# Antibody Fv design against a Rap1a immunity protein domain

The target is a Rap1a immunity protein domain-containing protein from Alphaproteobacteria.

Target sequence: MEGRDRYTYVAGIVEGLAHARFVKDAKDTQGRACIYTWFYNDKATIQKIYEAFERYPGTLPGAIVGALAATKCGV

Starting Fv, with heavy chain (HC) and light chain (LC) each numbered sequentially: VH: EVQLQESGTELVKPGASVKISCKASGYTFTEYFMHWVKQRPEQGLEWIGYIDPENGNTKYNEKFKVKATLTADQSSSTAYMQLNSLTSEDSAVYFCKRQHDILDDGDYWGQGTTLTVSS VL: DIELTQSPSSLSASLGGKVTITCKASQDIGILLGWYQHKPGKGPRLLIHYTNHLLPGIPSRFRGSGSGRDYSFSISNLEGGDIATYYCLQFSPTLTFGGGTKLEIK

In silico complex, binder last:
Amino acid sequence: MEGRDRYTYVAGIVEGLAHARFVKDAKDTQGRACIYTWFYNDKATIQKIYEAFERYPGTLPGAIVGALAATKCGV
Amino acid sequence: EVQLQESGTELVKPGASVKISCKASGYTFTEYFMHWVKQRPEQGLEWIGYIDPENGNTKYNEKFKVKATLTADQSSSTAYMQLNSLTSEDSAVYFCKRQHDILDDGDYWGQGTTLTVSS
Amino acid sequence: DIELTQSPSSLSASLGGKVTITCKASQDIGILLGWYQHKPGKGPRLLIHYTNHLLPGIPSRFRGSGSGRDYSFSISNLEGGDIATYYCLQFSPTLTFGGGTKLEIK
């Protein structure tokens, strides 16, 4: 998967997680906002995700991204 | 190397307060929550709460919400837990623990602070 | 609040044998479960994080598995150094510990 396509793939996962969090939180926006800030406003996040994909090739990408988001933003 | 250094063992009287410190080094202090955990032989491990050192936000286990107050000082990279109105039930080992990350090669705990509450 | 029900509370086994400990969560927690070893006089040691991933330096005779609400942990080829209390843990960002399992080796 090439660089721009890889980024877009990850961004899609993040947006799905953020929406699911918004629904889980009964439309409270704090968790969703945390996930967006974690991904879009911290330049290190995408590289951390790529490193985690390489370290855990047998783990589904959504589980990896979800675990990294949960470290900062909870569930 | 990540290190968490707690304050020393405390012997205190019932009704007093104590403030336990946890000094962090080897990582960026504000990037990870700091957790506190109570250990008693008969009760196992109990989560007390966490603090986000970046902004001071806390979350507590409801059991400890009145007992414990968590603070952090960014300038010294030190987290604190104050325990109030001490009773014999508060006698335990208290650990600080850095938030675990999927990319960590280890799990980082303080050495533990033994608190003894006796008359 | 998430609860973890760990079974059994104690085990006795022989050197070279195998034991299995289970942990059941009160709700779906996905991969957010780990396993700790705690020996008297030492701090807790994380063996397995994110359900089935060994921390560096942990021997492969330790295993974790599970998903959703049901998780298991096994130790094969038991050694005397495995005498400890073992805990499951749900983490990120709050922590919940199971009740623990005391392992004795004859």

All structures and binding effects described here are computed predictions, and none is an experimental measurement.

1. HC L103W/LC Y50I is inferior to the starting design by the score. HC Leu103 originally rests against target Lys48, Glu51 and Ala52 and makes a backbone hydrogen bond to target Arg55, while LC Tyr50 covers target Ala67. The candidate yields no reliable pose. Tryptophan may be too bulky for the leucine's site, but either replacement could be responsible.

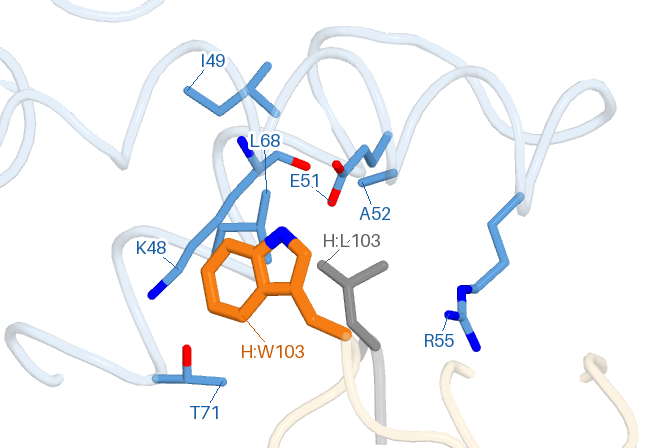
HC L103W, with the old side chain gray, the new one orange, and target residues including Lys48, Glu51, Ala52 and Arg55 blue. Only one of the repeated predictions is pictured each time, with dashes for its possible hydrogen bonds; the text goes by what most predictions agree on, which may be fewer bonds.

2. HC E54Q/LC H53T is predicted to diminish binding relative to the start. HC Glu54 forms a salt bridge with target Lys72, and LC His53 lies against target Tyr56 while hydrogen bonding to target Thr59. Glutamine removes the charge and threonine removes the ring, but the new complex is too uncertain to show which loss matters.

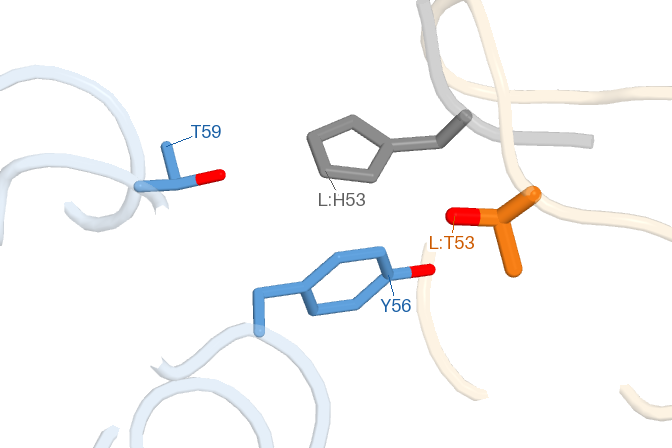
LC H53T beside target Tyr56 and Thr59.

3. With LC H53N alone, the candidate is inferior to the start by the score. No dependable placement emerges. Asparagine can hydrogen bond but offers less packing surface than histidine, so this result and the threonine candidate both fit a role for the ring against target Tyr56.

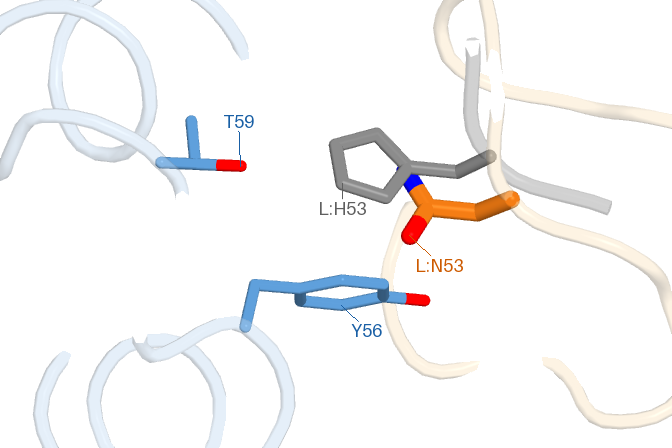
LC H53N beside target Tyr56 and Thr59.

4. LC S92W is predicted to diminish binding. In the starting design, LC Ser92 in CDR-L3 only grazes target Ala70 and Val75. With tryptophan the Fv cannot be placed confidently, suggesting that this light contact does not leave room for a large ring.

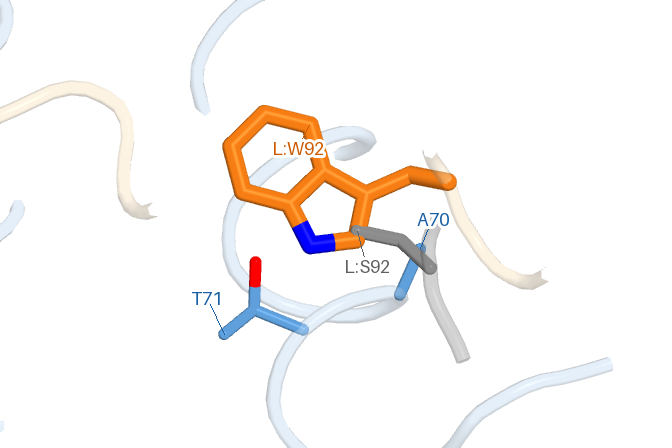
LC S92W with target Ala70 and Thr71.

5. The pair HC Y32F/LC S92Y is inferior to the start by the score. HC Tyr32, which just reaches target Lys48, loses its hydroxyl, while LC Ser92 gives way to an aromatic ring. The resulting pose is unreliable. Crowding at LC position 92 would fit the previous candidate, although the HC replacement may contribute.

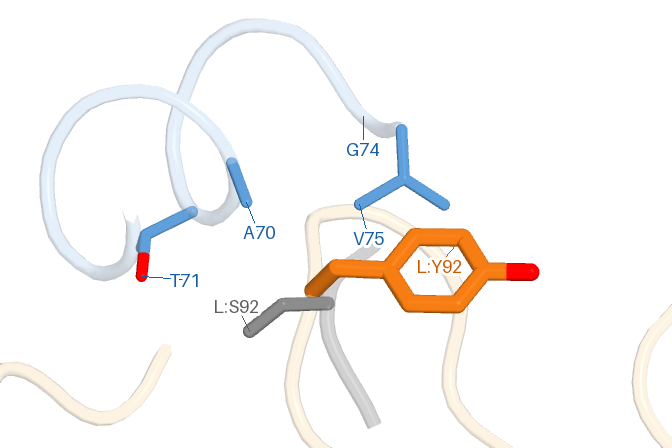
LC S92Y near target Ala70, Thr71, Gly74 and Val75.

6. LC P93G is predicted to boost binding and becomes the best design so far. LC Pro93 sits against target Gly74, whereas the glycine only brushes target Ala70 and Gly74, so direct contact does not explain the gain. Freeing the backbone from proline's ring may let CDR-L3 settle better. In this design, neighboring LC Ser92 rests against target Val75.

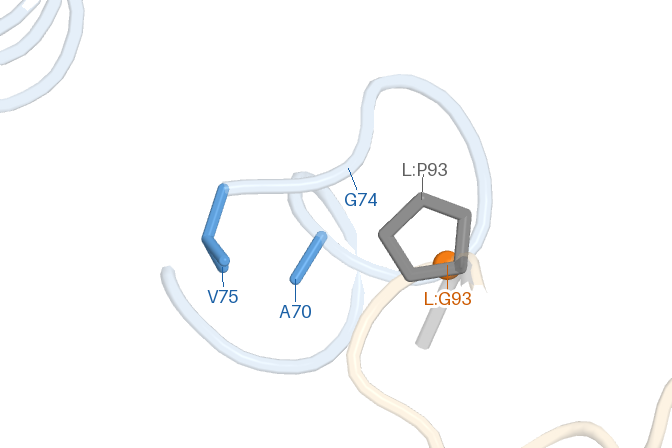
LC P93G with target Ala70, Gly74 and Val75.

7. Adding HC F33Q/LC S92V gives a candidate inferior by the score to the best design so far. HC Phe33 lightly touches target Thr71 and Lys72, and glutamine retains only the latter contact. LC Val92 meets target Val75 just as serine does, gaining no new partner. Elsewhere, HC Leu103 loses its packing against target Arg55. The effects of the two replacements cannot be separated.

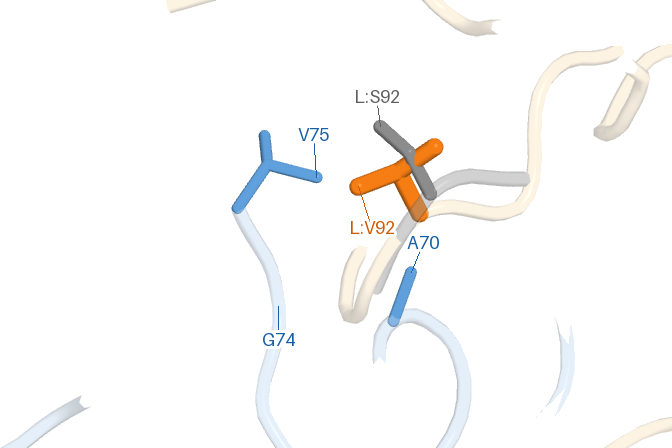
LC S92V near target Ala70, Gly74 and Val75.

8. HC D101Y/LC S92P is predicted to diminish binding greatly. Tyrosine cannot keep the salt bridge from HC Asp101 to target Lys48, and proline constrains the backbone where LC Ser92 meets target Val75. Either change could disrupt the fit, and there is no trustworthy pose to distinguish them.

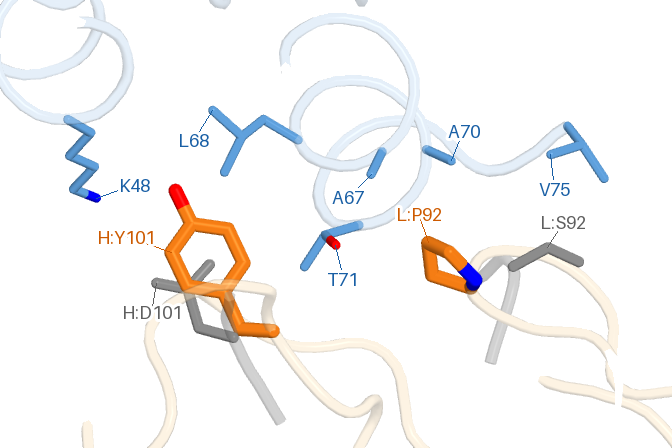
LC S92P and HC D101Y, with target residues including Lys48, Ala70, Thr71 and Val75.

9. HC Q99P is far inferior by the score. HC Gln99, in CDR-H3, lies against target Thr71 and hydrogen bonds to its backbone. Proline has no side-chain amide to make that bond and may also distort the loop carrying HC Ile102 and Leu103. This remains an inference, since the candidate has no reliable binding geometry.

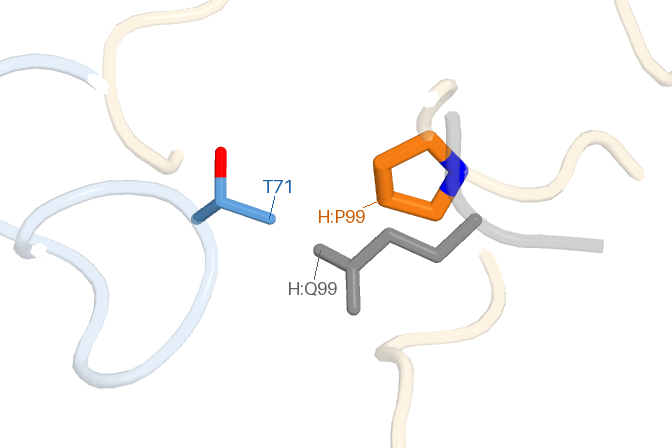
HC Q99P beside target Thr71.

10. The replacement HC D104N is predicted to diminish binding. Aspartate and asparagine both merely skim target Arg55, but contacts disappear elsewhere: the salt bridge from HC Asp101 to target Lys48, and the packing of HC Leu103 on target Arg55 and of LC Ile31 on target Ala63. The negative charge may help position CDR-H3 despite making little direct contact.

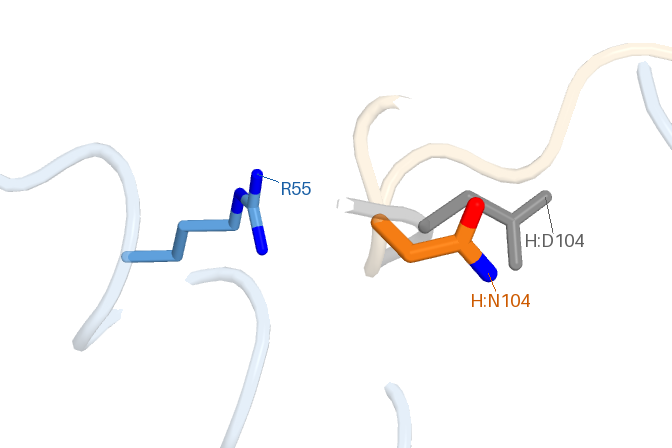
HC D104N beside target Arg55.

11. HC I102L/LC I31R leaves predicted binding about unchanged and is not carried forward. HC Leu102 keeps the backbone hydrogen bond to target Tyr56 and the contact with target Leu68, but exchanges packing on target Tyr56 for Ala67. LC Arg31 trades isoleucine's contacts with target Ala63 and Ala67 for a hydrogen bond to the target Gly58 backbone. The pose shifts, bringing HC Phe33 onto target Gly74 and LC Tyr50 onto target Tyr56 and Thr59. Meanwhile, the HC Gln99 hydrogen bond, the HC Asp101 salt bridge and HC Leu103's packing on target Arg55 are lost. Gains and losses may cancel.

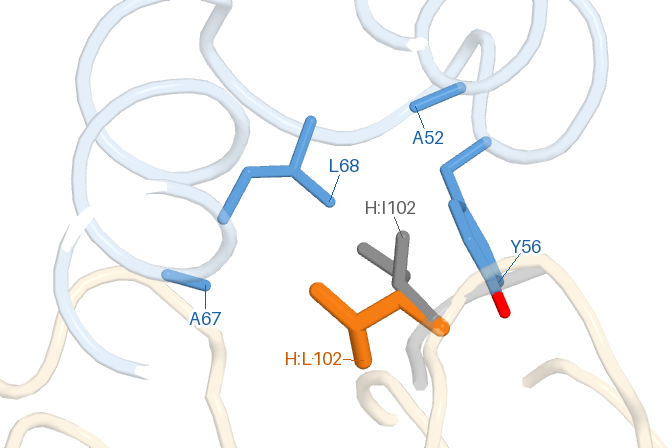
HC I102L among target Ala52, Tyr56, Ala67 and Leu68.

12. HC D52R/LC Y50F is superior by the score, and both replacements join LC P93G in the best design so far. HC Asp52 grazes target Lys72, while arginine grazes target Cys34 as well. LC Phe50 keeps tyrosine's contact with target Ala67 and adds target Tyr56 and Thr59, perhaps because the ring fits closer without its hydroxyl. The Fv shifts so that HC Tyr32 meets target Thr71 and HC Phe33 meets target Lys72 and Cys73. HC Gln99, Asp101 and Leu103 lose the same contacts as in candidate 11. Broader packing may outweigh those losses, but neither replacement can be credited alone.

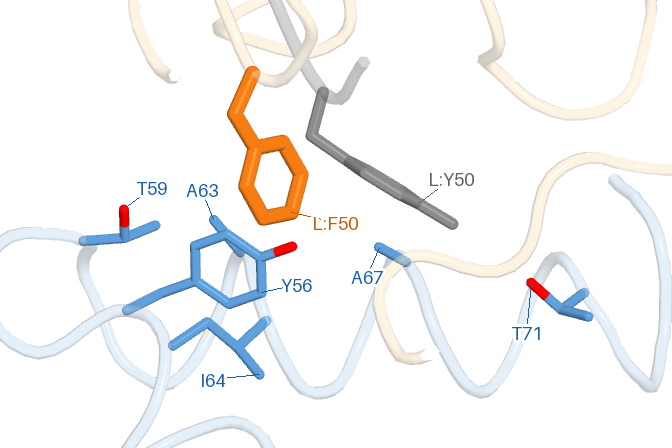
LC Y50F with target residues including Tyr56, Thr59 and Ala67.

13. On its own, LC I31R is predicted to boost binding greatly, and it is kept. LC Ile31, by now against target Thr59 and Ala63, gives way to an arginine that lies on target Gly58 and hydrogen bonds to its backbone. A long hydrogen-bond donor plausibly suits this loop, where glycine leaves the main chain accessible. LC Leu32 gains packing on target Ala67 and LC His53 on target Arg55, while HC Tyr32 loses it on target Thr71 and HC Ile102 on target Tyr56 and Ala67. The contrast with candidate 11 could reflect the absence of HC I102L or the presence of HC D52R/LC Y50F.

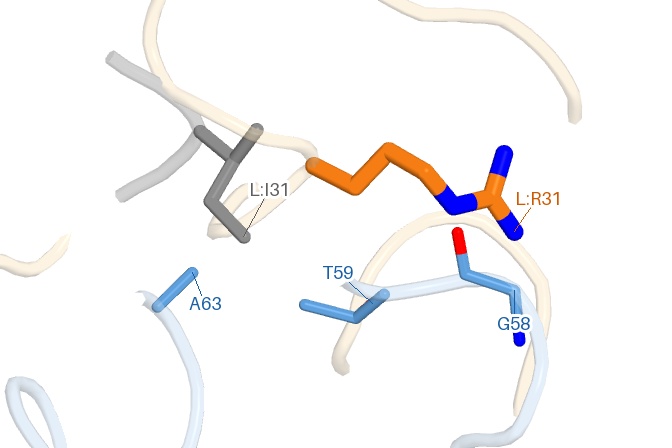
LC I31R beside target Gly58, Thr59 and Ala63.

14. The candidate with HC E54G/LC G30S is superior by the score and becomes the best design so far. HC Glu54 no longer holds its original salt bridge, and glycine likewise has no stable partner. LC Ser30, like the glycine before it, only brushes target Thr59 and Ala63. The benefit therefore seems indirect: HC Arg52 gains a hydrogen bond to the target Lys72 backbone, HC Phe33 meets target Thr71, and HC Ile102 regains packing on target Tyr56. A more flexible CDR-H2 might help, though neither replacement is tested alone.

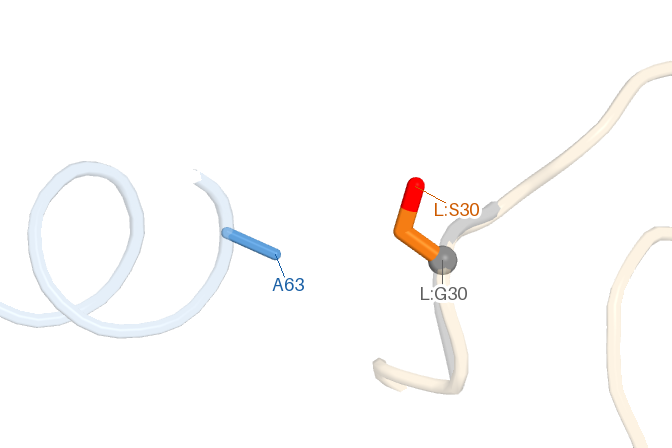
LC G30S near target Ala63.

15. HC N57D/LC F91Y is far inferior by the score. HC Asn57 just reaches target Gln30, whereas aspartate makes no lasting contact, and neither ring at LC position 91 engages the target steadily. HC Phe33 loses its packing on target Thr71, Cys73 and Gly74. A new salt bridge from HC Glu31 to target Lys48 and added packing by HC Leu103 and LC Phe50 apparently fail to compensate. Contacts at the replaced positions do not explain so large a drop.

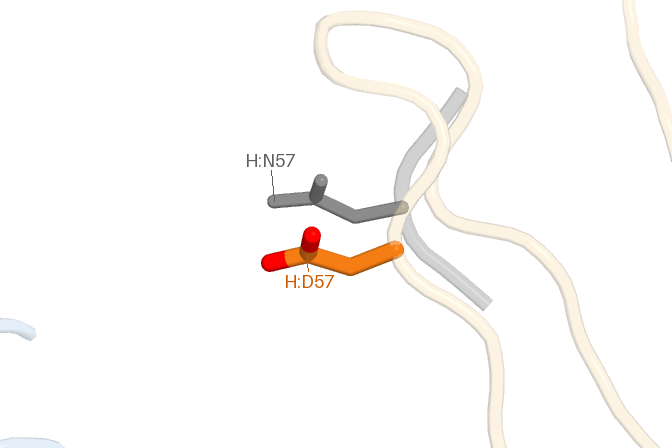
HC N57D, with the old binder laid onto the new pose and no target residue close enough to draw.

16. LC R31E/L32W is predicted to diminish binding sharply. Glutamate cannot donate arginine's hydrogen bond to the target Gly58 backbone and finds no stable partner. LC Trp32 exchanges leucine's contact with target Ala67 for packing on target Ala63 and Gly66 and a hydrogen bond to the Ala63 backbone. Other contacts appear, including a hydrogen bond from LC His49 to target Tyr56, but HC Leu103 and LC His53 both stop packing against target Arg55. Losing the arginine is a plausible cause, although tryptophan's bulk may also matter.

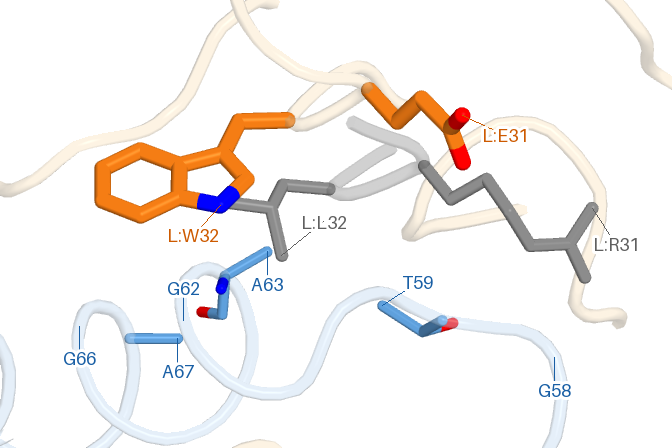
LC R31E/L32W with target residues including Gly58, Ala63, Gly66 and Ala67.

17. HC I102F/LC R31P is far inferior by the score to the best design so far. HC Phe102 preserves the backbone hydrogen bond to target Tyr56 and the contact with target Ala67, but trades packing on target Tyr56 and Leu68 for Thr71. LC Pro31 rests on target Ala63 and makes no bond to target Gly58. LC His49 and Phe50 gain contacts, while LC Leu32 leaves target Ala67 and the packing around target Arg55 is again lost. That loss, shared with candidate 16, suggests that LC Arg31 helps hold the pose, though the phenylalanine may also fit poorly.

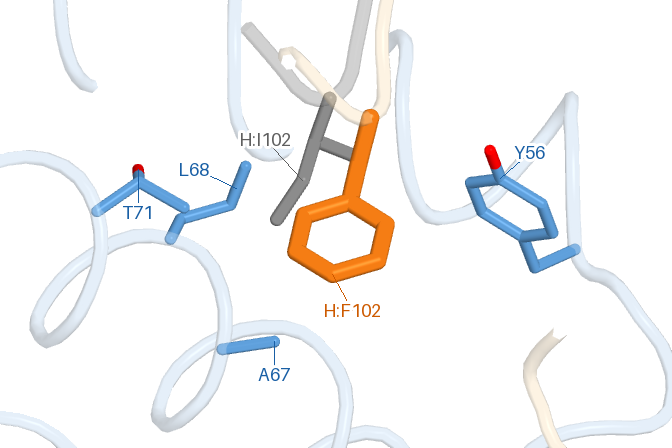
HC I102F among target Tyr56, Ala67, Leu68 and Thr71.

The best design overall is candidate 14, carrying HC D52R/E54G and LC G30S/I31R/Y50F/P93G. It is far superior to the start by the score, and its interface is predicted with confidence.

Final sequence: VH: EVQLQESGTELVKPGASVKISCKASGYTFTEYFMHWVKQRPEQGLEWIGYIRPGNGNTKYNEKFKVKATLTADQSSSTAYMQLNSLTSEDSAVYFCKRQHDILDDGDYWGQGTTLTVSS VL: DIELTQSPSSLSASLGGKVTITCKASQDISRLLGWYQHKPGKGPRLLIHFTNHLLPGIPSRFRGSGSGRDYSFSISNLEGGDIATYYCLQFSGTLTFGGGTKLEIK

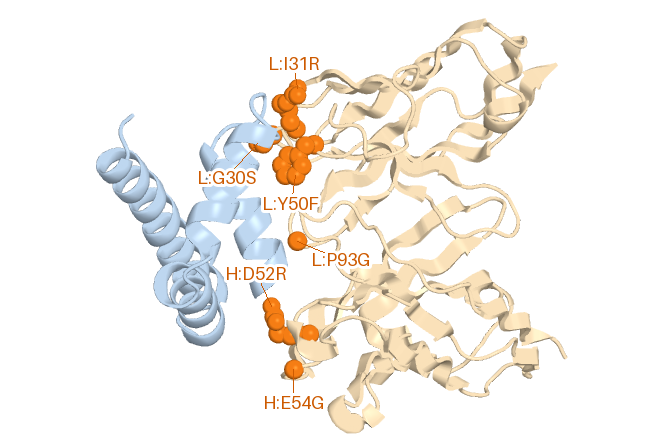
The whole final complex, with the target pale blue, the binder pale orange and the side chains that differ from the start as orange spheres.

Against this target, the predictions favor aliphatic side chains in CDR-H3. HC Ile102 fits against target Tyr56, Ala67 and Leu68, and HC Leu103 against target Lys48, Glu51, Ala52 and Arg55. They make backbone hydrogen bonds to target Tyr56 and Arg55, respectively, and acidic HC Asp105 pairs with that arginine. Rings extend the packing, with LC Phe50 and His53 around target Tyr56 and HC Phe33 over target Thr71, Cys73 and Gly74. LC Leu32 covers target Ala67, HC Gln99 target Thr71, and HC Lys59 target Val75.

They also favor hydrogen-bond donors that reach the target's backbone. LC Arg31 at target Gly58 has the clearest support, and the final model adds HC Arg52 at target Lys72 and HC Tyr50 at target Val75. In the supporting loops, glycine is preferred to proline at LC position 93, and aspartate to asparagine at HC position 104.

Single replacements argue against proline at HC position 99, asparagine at LC position 53 and tryptophan at LC position 92, where no candidate improves on serine. Paired replacements give less certain warnings against large aromatics at HC positions 101 to 103, against HC N57D/LC F91Y, and against giving up LC Arg31.